Interviewer: What surface does this nanobody cover on its target, a tellurite resistance-like protein from Rickettsia?

The target sequence is MNFKELFDGVWAQATLLHVPYNETINVYKKIHAALKTEGLFYTSYKYGSDIMQVNDRDFYNMNEDTIMPYFDGLFDIIKIWTEEDSRSKVAPSKDGLWLNFIVKKK

The starting binder is QLQLVESGGGLVQAGGSLRLSCTASGSADMMGWFRQGPGKEREFVASIFVDDGLTYYVDSVKGRFTISRDNAKNTLYLQMNSLKSEDTAVYYCAAFEIRGGRMSVHWGKGTRVTVSS

Modelled complex:
């Protein structure tokens, strides 16, 4: 598990997109336990529902529908959004799209 | 590099009010206030999203503190009412840039608030 930054247990950032789908819930439980009551955490994935391999590393992509079961019982969603290059509208690419979350500890 | 300048700190009696300001030199996705009391670690106080104004507060300040933003002045505010001695701290403005799946934080120098009983 890889925590990049933790602000007194109130705000955290974690890089989770290399964690296999079947292990992801356990990582979210660990983050939940490390946060204070009403704590917030930010994370991101590449947009999709597939496993992508780049330079011998696996990326476990998520979309709005596939991520929700991981939050259920642990977090409330504060904000969810995608990020794309506005100059890419002539050739939309899921590889260039980020899915971002800010969630709150229940 | 994004620069943040806080102002509005000072000495105030318990039960009083104070308004903090933070002017940013550029844009951010989210802004917030943190504080560090004597002998304590820095703690989160409040945050606001720049695009939609969604706010979040730590429980100890809910109902007493209000975070807001003036888009035209690129200025973040913290209205602090019903101040308690426990609110004594250096208050830091923070700006959060979220880009390419990463969040980076920029800190101001801080402004001191002292609440006397």
């Amino acid at each position: 598990m890889n925590f990049k930054e933790l602000f007194d247990g109130v705000w955290a950032q974690a890089t989770l997109l290399h964690v296999p789908y079947n292990e992801t819930i356990n990582v979210y439980k660990k983050i939940h336990a490390a946060l204070k009551t009403e704590g917030l955490f930010y994370t991101s994935y590449k947009y999709g529902s597939d496993i992508m391999q780049v330079n011998d590393r696996d990326f476990y992509n998520m979309n709005e529908d596939t991520i929700m079961p991981y939050f259920d019982g642990l977090f409330d969603i504060i904000k969810i959004w995608t990020e794309e290059d506005s100059r890419s509208k002539v050739a939309p690419s899921k590889d260039g799209l980020w899915l971002n979350f800010i969630v709150k500890k229940k | 590099q994004l620069q943040l300048v806080e102002s509005g700190g000072g000495l105030v009696q318990a039960g009083g009010s104070l308004r903090l300001s933070c002017t940013a030199s550029g844009s951010a996705d989210m802004m917030g206030w943190f504080r560090q009391g004597p002998g304590k670690e820095r703690e989160f106080v409040a945050s606001i999203f720049v695009d939609d104004g969604l706010t979040y507060y730590v429980d100890s300040v809910k109902g007493r503190f209000t975070i807001s933003r003036d888009n035209a002045k690129n200025t973040l505010y913290l209205q602090m009412n019903s101040l308690k001695s426990e609110d004594t701290a250096v208050y830091y403005c923070a700006a959060f840039e979220i880009r390419g799946g990463r969040m980076s934080v920029h800190w101001g120098k801080g402004t001191r608030v002292t609440v006397s009983s």

Designer: Mostly strands, where target Phe7, Trp11, Tyr42 and Trp81 lie among charged residues. Numbering runs sequentially along each chain, not by an antibody scheme. All structures and outcomes here are computed, not measured.

Interviewer: Binder Asp52 forms a salt bridge with target Lys79, while binder Leu54, Tyr56 and Ile98 touch target Ile78, Leu40/Lys104 and Tyr42/Trp81, respectively. Would p.Asp52Gln + p.Leu54Ser + p.Tyr56Trp + p.Ile98Arg make binding weaker or stronger?

Designer: Much weaker, the prediction says. No reliable pose emerges, and no single substitution can take the blame.

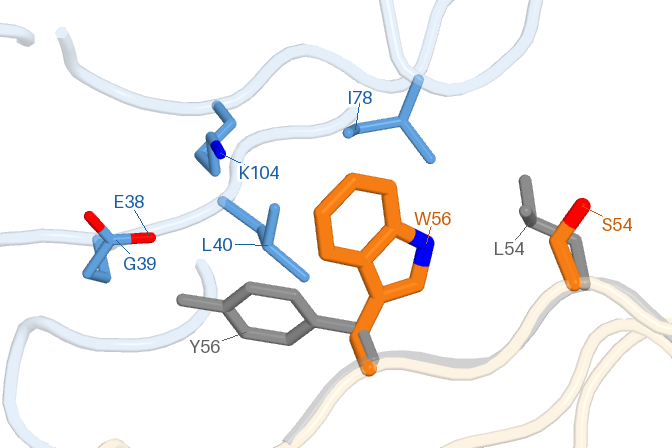
The p.Tyr56Trp + p.Leu54Ser substitutions are overlaid on the earlier pose near target Leu40, Ile78 and Lys104, with old side chains gray, new ones orange and target residues blue. These views use one predicted model apiece and draw its polar contacts as dashes; the description keeps to bonds found in a majority of the models.

Interviewer: Binder Phe49 rests against target Lys79 and Ile102, and binder Arg99 grazes target Glu83. What happens with p.Phe49Arg + p.Leu54Ile + p.Ile98Asp + p.Arg99Ile?

Designer: Predicted binding decreases sharply, and the pose is uncertain. Charging two hydrophobic contact positions may contribute.

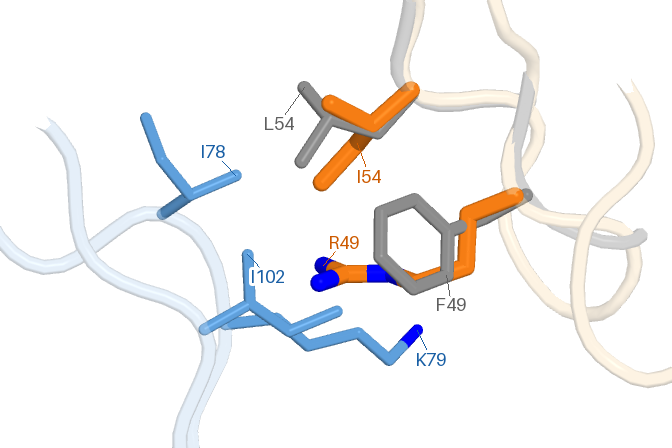
The p.Phe49Arg + p.Leu54Ile substitutions are overlaid on the earlier pose near target Ile78, Lys79 and Ile102.

Interviewer: Is p.Tyr56Asn alone, removing the ring against target Leu40 and Lys104, a gain or a loss?

Designer: A predicted loss, without a dependable pose. In this background, the ring's packing seems useful.

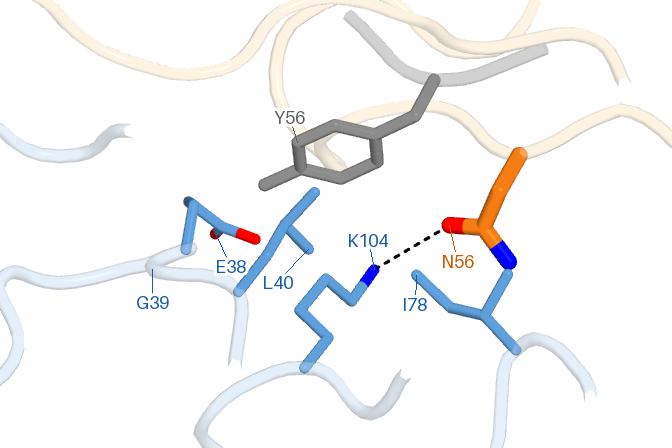
Binder p.Tyr56Asn appears beside target Leu40, Ile78 and Lys104.

Interviewer: After p.Tyr56Arg replaces that same ring, does the nanobody bind more or less avidly?

Designer: Less avidly, as modelled. Its placement is unresolved, though a positive charge near target Lys104 could be unwelcome.

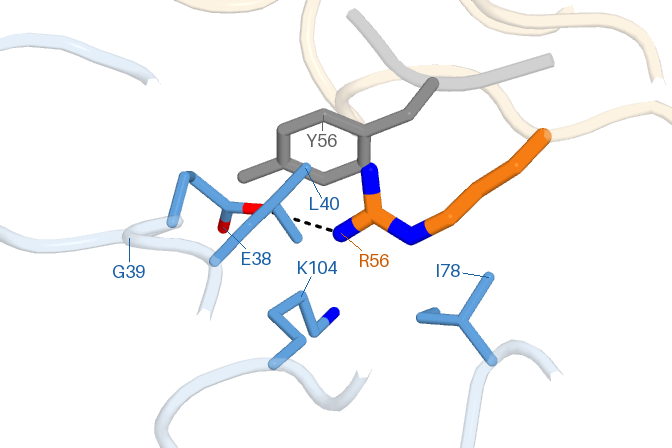
Binder p.Tyr56Arg appears beside target Glu38, Leu40 and Lys104.

Interviewer: Evaluate p.Asp52Trp, which replaces a salt-bridge partner of target Lys79.

Designer: It is expected to fall far below the incumbent, our best design so far and still the starting sequence. No convincing pose appears; losing the charge pair is a plausible cause, as is the added bulk.

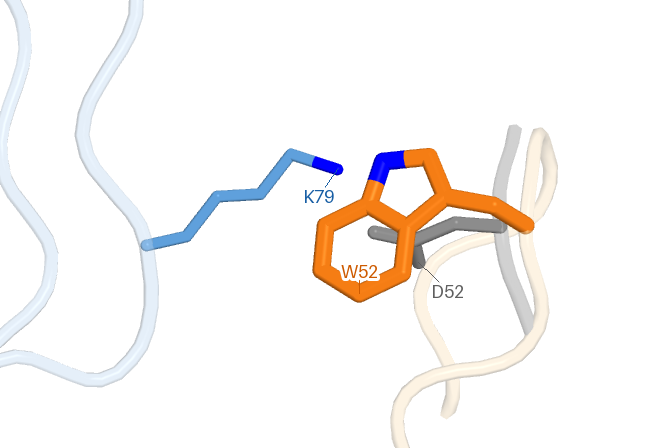
Binder p.Asp52Trp is overlaid on the earlier pose near target Lys79.

Interviewer: Does p.Phe49Glu, replacing the ring on target Lys79 and Ile102, tighten binding?

Designer: No, computed binding is far weaker, with no settled pose. Glutamate could pair with lysine, but probably cannot replace the ring's nonpolar packing.

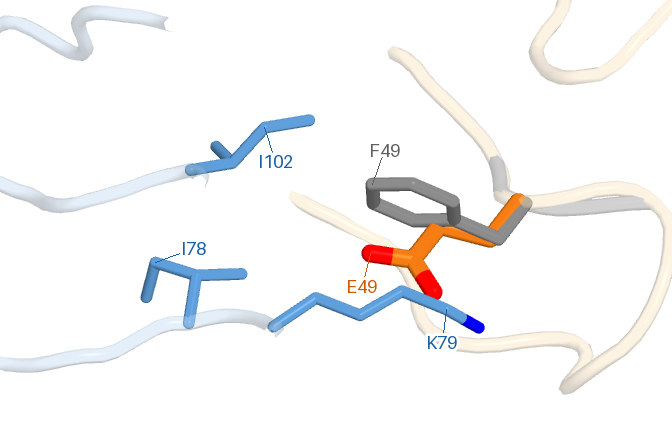
Binder p.Phe49Glu is overlaid on the earlier pose near target Ile78, Lys79 and Ile102.

Interviewer: Binder Met30 touches target Trp11, and binder Gly100 makes a backbone hydrogen bond to target Glu83. Is binding weaker or stronger with p.Met30Leu + p.Tyr56Lys + p.Ile98Tyr + p.Gly100Lys?

Designer: Much weaker, by prediction. With several contact positions changed and no trustworthy pose, the cause stays open.

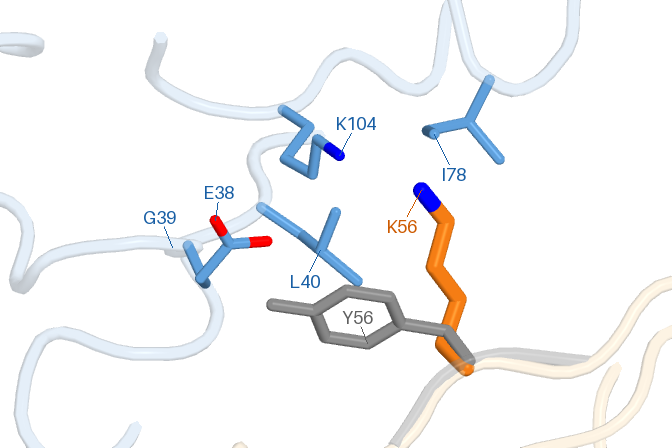
Binder p.Tyr56Lys is overlaid on the earlier pose near target Glu38, Leu40 and Lys104.

Interviewer: Binder Arg102 sits near another positive residue, target Lys4. What does p.Arg102Trp do?

Designer: Modelled binding decreases, and the pose becomes doubtful. Removing a repulsion should help, so the contacts don't explain this.

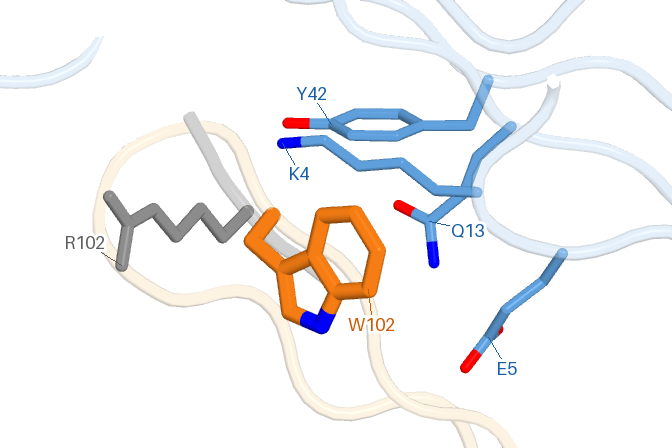
Binder p.Arg102Trp appears beside target Lys4, Glu5, Gln13 and Tyr42.

Interviewer: Is p.Gly100Asn, at the glycine bonded to target Glu83, a gain or a loss?

Designer: A predicted gain, making it the incumbent. The asparagine lies against target Asp85 and Trp98 and hydrogen-bonds to target Ser86, including its backbone. Its amide probably suits this polar loop, reaching partners that glycine cannot.

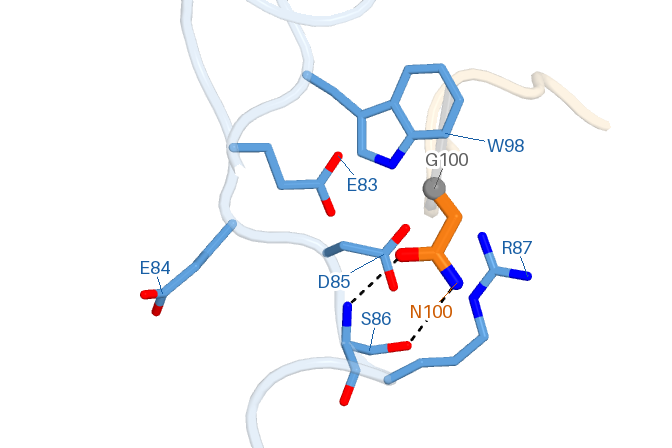
Binder p.Gly100Asn appears beside target Glu83, Asp85, Ser86 and Trp98.

Interviewer: Binder Ile98 nestles against target Tyr42 and Trp81. Is binding more or less avid after p.Ile98Arg?

Designer: Far less avid in the prediction, which offers no firm pose. Those aromatic rings likely prefer a compact hydrophobic neighbour to a long, charged one.

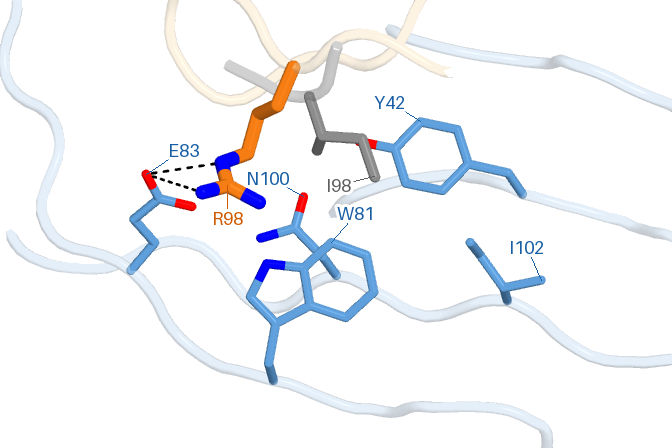
Binder p.Ile98Arg appears beside target Tyr42, Trp81 and Ile102.

Interviewer: Neither Asp29 nor Ser47 of the binder touches the target consistently. How does p.Asp29Asn + p.Ser47Leu compare?

Designer: It is predicted to outperform the incumbent, so both substitutions stay. Neither new residue makes a lasting contact, leaving the gain unexplained.

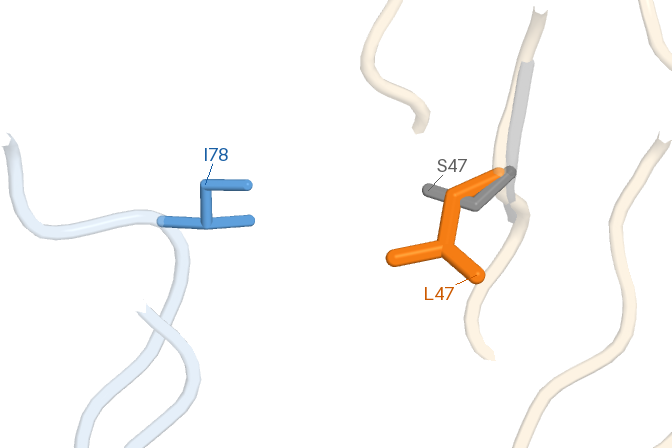
Binder p.Ser47Leu appears with target Ile78.

Interviewer: Now binder Met30 touches target Ile102, and binder Phe49 touches target Ile78, Lys79 and Ile102. Binder Tyr56 meets target Ile78 and Lys104, and binder Val105 meets target Phe7. Does p.Met30Asp + p.Phe49Tyr + p.Tyr56Asn + p.Val105Lys bind more tightly?

Designer: No, this step is computed to bind far more weakly, without a credible pose. Burying new charges against hydrophobic residues may be costly, but nothing is isolated.

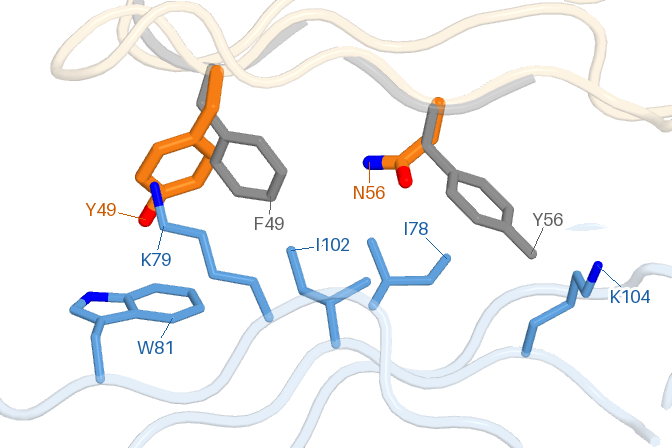
The p.Tyr56Asn + p.Phe49Tyr substitutions are overlaid on the earlier pose near target Ile78, Lys79 and Lys104.

Interviewer: Would p.Met30Phe, changing the side chain on target Ile102, weaken or strengthen binding?

Designer: Probably neither; the predictions are roughly equal, so methionine stays. Phenylalanine reaches target Trp11 as well as Ile102, apparently without net benefit.

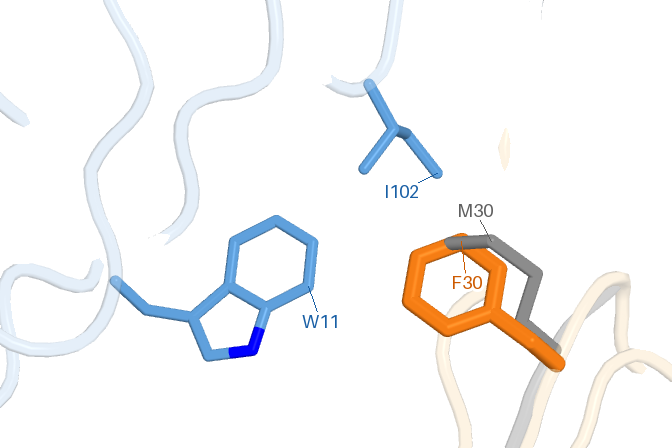
Binder p.Met30Phe appears beside target Trp11 and Ile102.

Interviewer: Binder Tyr56 leans on target Ile78 and Lys104, hydrogen-bonding to the latter. What happens with p.Tyr56Asn in this incumbent?

Designer: Predicted binding increases, and the substitution is kept. Asparagine retains the Ile78 contact and the hydrogen bond. Binder Tyr57 gains a backbone hydrogen bond to target Lys104, and binder Leu54 reaches target Lys79, although binder Glu41 loses its salt bridge to target Lys36. The smaller residue may let its neighbours settle closer. Since it hurt the starting design, its value seems to depend on the substitutions adopted since.

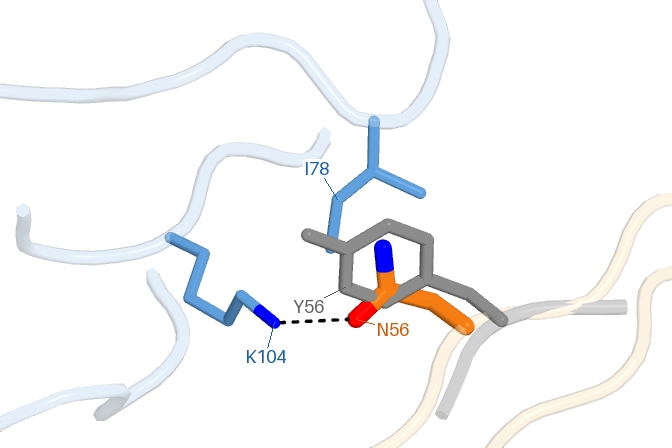
Binder p.Tyr56Asn appears beside target Ile78 and Lys104.

Interviewer: Binder Met30, Phe96 and Met103 now all touch target Trp11; Met103 also meets target Tyr42 and makes a backbone hydrogen bond to target Gln13. Is p.Met30Leu + p.Asn56Tyr + p.Phe96Val + p.Met103Ile a gain or a loss?

Designer: A loss, as modelled. Packing on Trp11 persists, but hydrogen bonds to target Lys104, Glu38 and Gln13 disappear. Restoring tyrosine may undo the previous gain, though any of these substitutions could contribute.

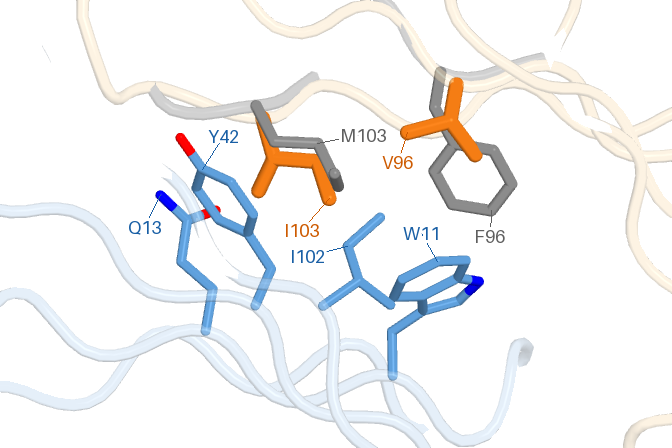
The p.Met103Ile + p.Phe96Val substitutions appear beside target Trp11, Gln13 and Tyr42.

Interviewer: Binder Glu97 and Val105 currently lack steady contacts, binder Arg102 brushes target Gln13 and Tyr42, and binder Met103 sits as before. Is binding more or less avid after p.Glu97Gln + p.Arg102Ala + p.Met103Leu + p.Val105Asp?

Designer: More avid, by prediction, so this becomes the incumbent. Binder Leu103 fits against target Trp11, Gln13 and Tyr42, without the backbone bond. Binder Ala102 only skims that tyrosine, and binder Gln97 stays clear. Binder Glu41 regains its bridge to target Lys36, and binder Trp107 meets target Phe7. Those gains may outweigh placing binder Asp105 near the similarly charged target Glu5, but the credit belongs to the set.

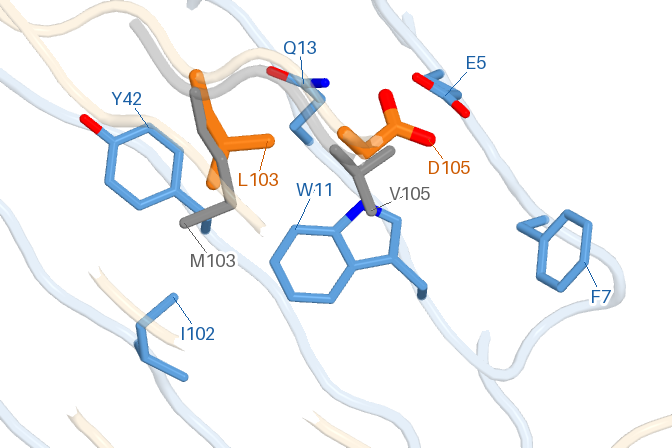
The p.Met103Leu + p.Val105Asp substitutions appear beside target Glu5, Phe7, Trp11 and Tyr42.

Interviewer: Which design is best overall?

Designer: That one, predicted to bind far better than the start. It carries p.Asp29Asn + p.Ser47Leu + p.Tyr56Asn + p.Glu97Gln + p.Gly100Asn + p.Arg102Ala + p.Met103Leu + p.Val105Asp.

Its sequence is QLQLVESGGGLVQAGGSLRLSCTASGSANMMGWFRQGPGKEREFVALIFVDDGLTNYVDSVKGRFTISRDNAKNTLYLQMNSLKSEDTAVYYCAAFQIRNGALSDHWGKGTRVTVSS

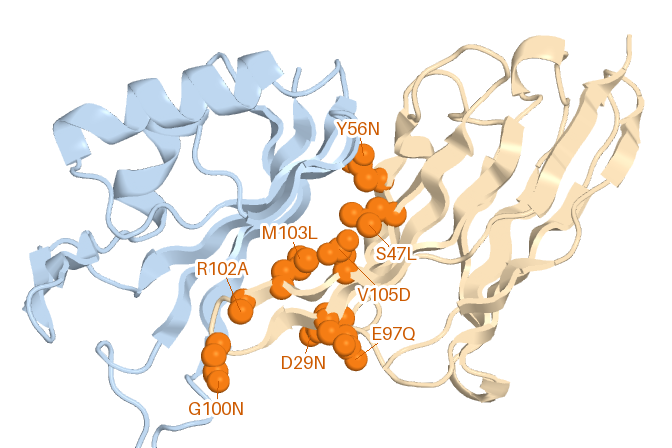
The final complex shows the target in pale blue and the binder in pale orange, with side chains that differ from the start as orange spheres.

Interviewer: What does this target want from a binder?

Designer: The predictions favor hydrophobic cover for the strands: binder Phe49 on target Ile78, Lys79, Trp81 and Ile102, binder Ile98 on target Tyr42 and Trp81, and nonpolar residues at binder positions 30, 96 and 103 around target Trp11.

Around that core, they favor matched polar groups: binder Asp51 and Asp52 for target Lys79, binder Asn100 for the target's Ser86 loop and, in the improved background, binder Asn56 for target Lys104. They argue against charge at binder positions 49 and 98, arginine at 56, and tryptophan at 52 or 102.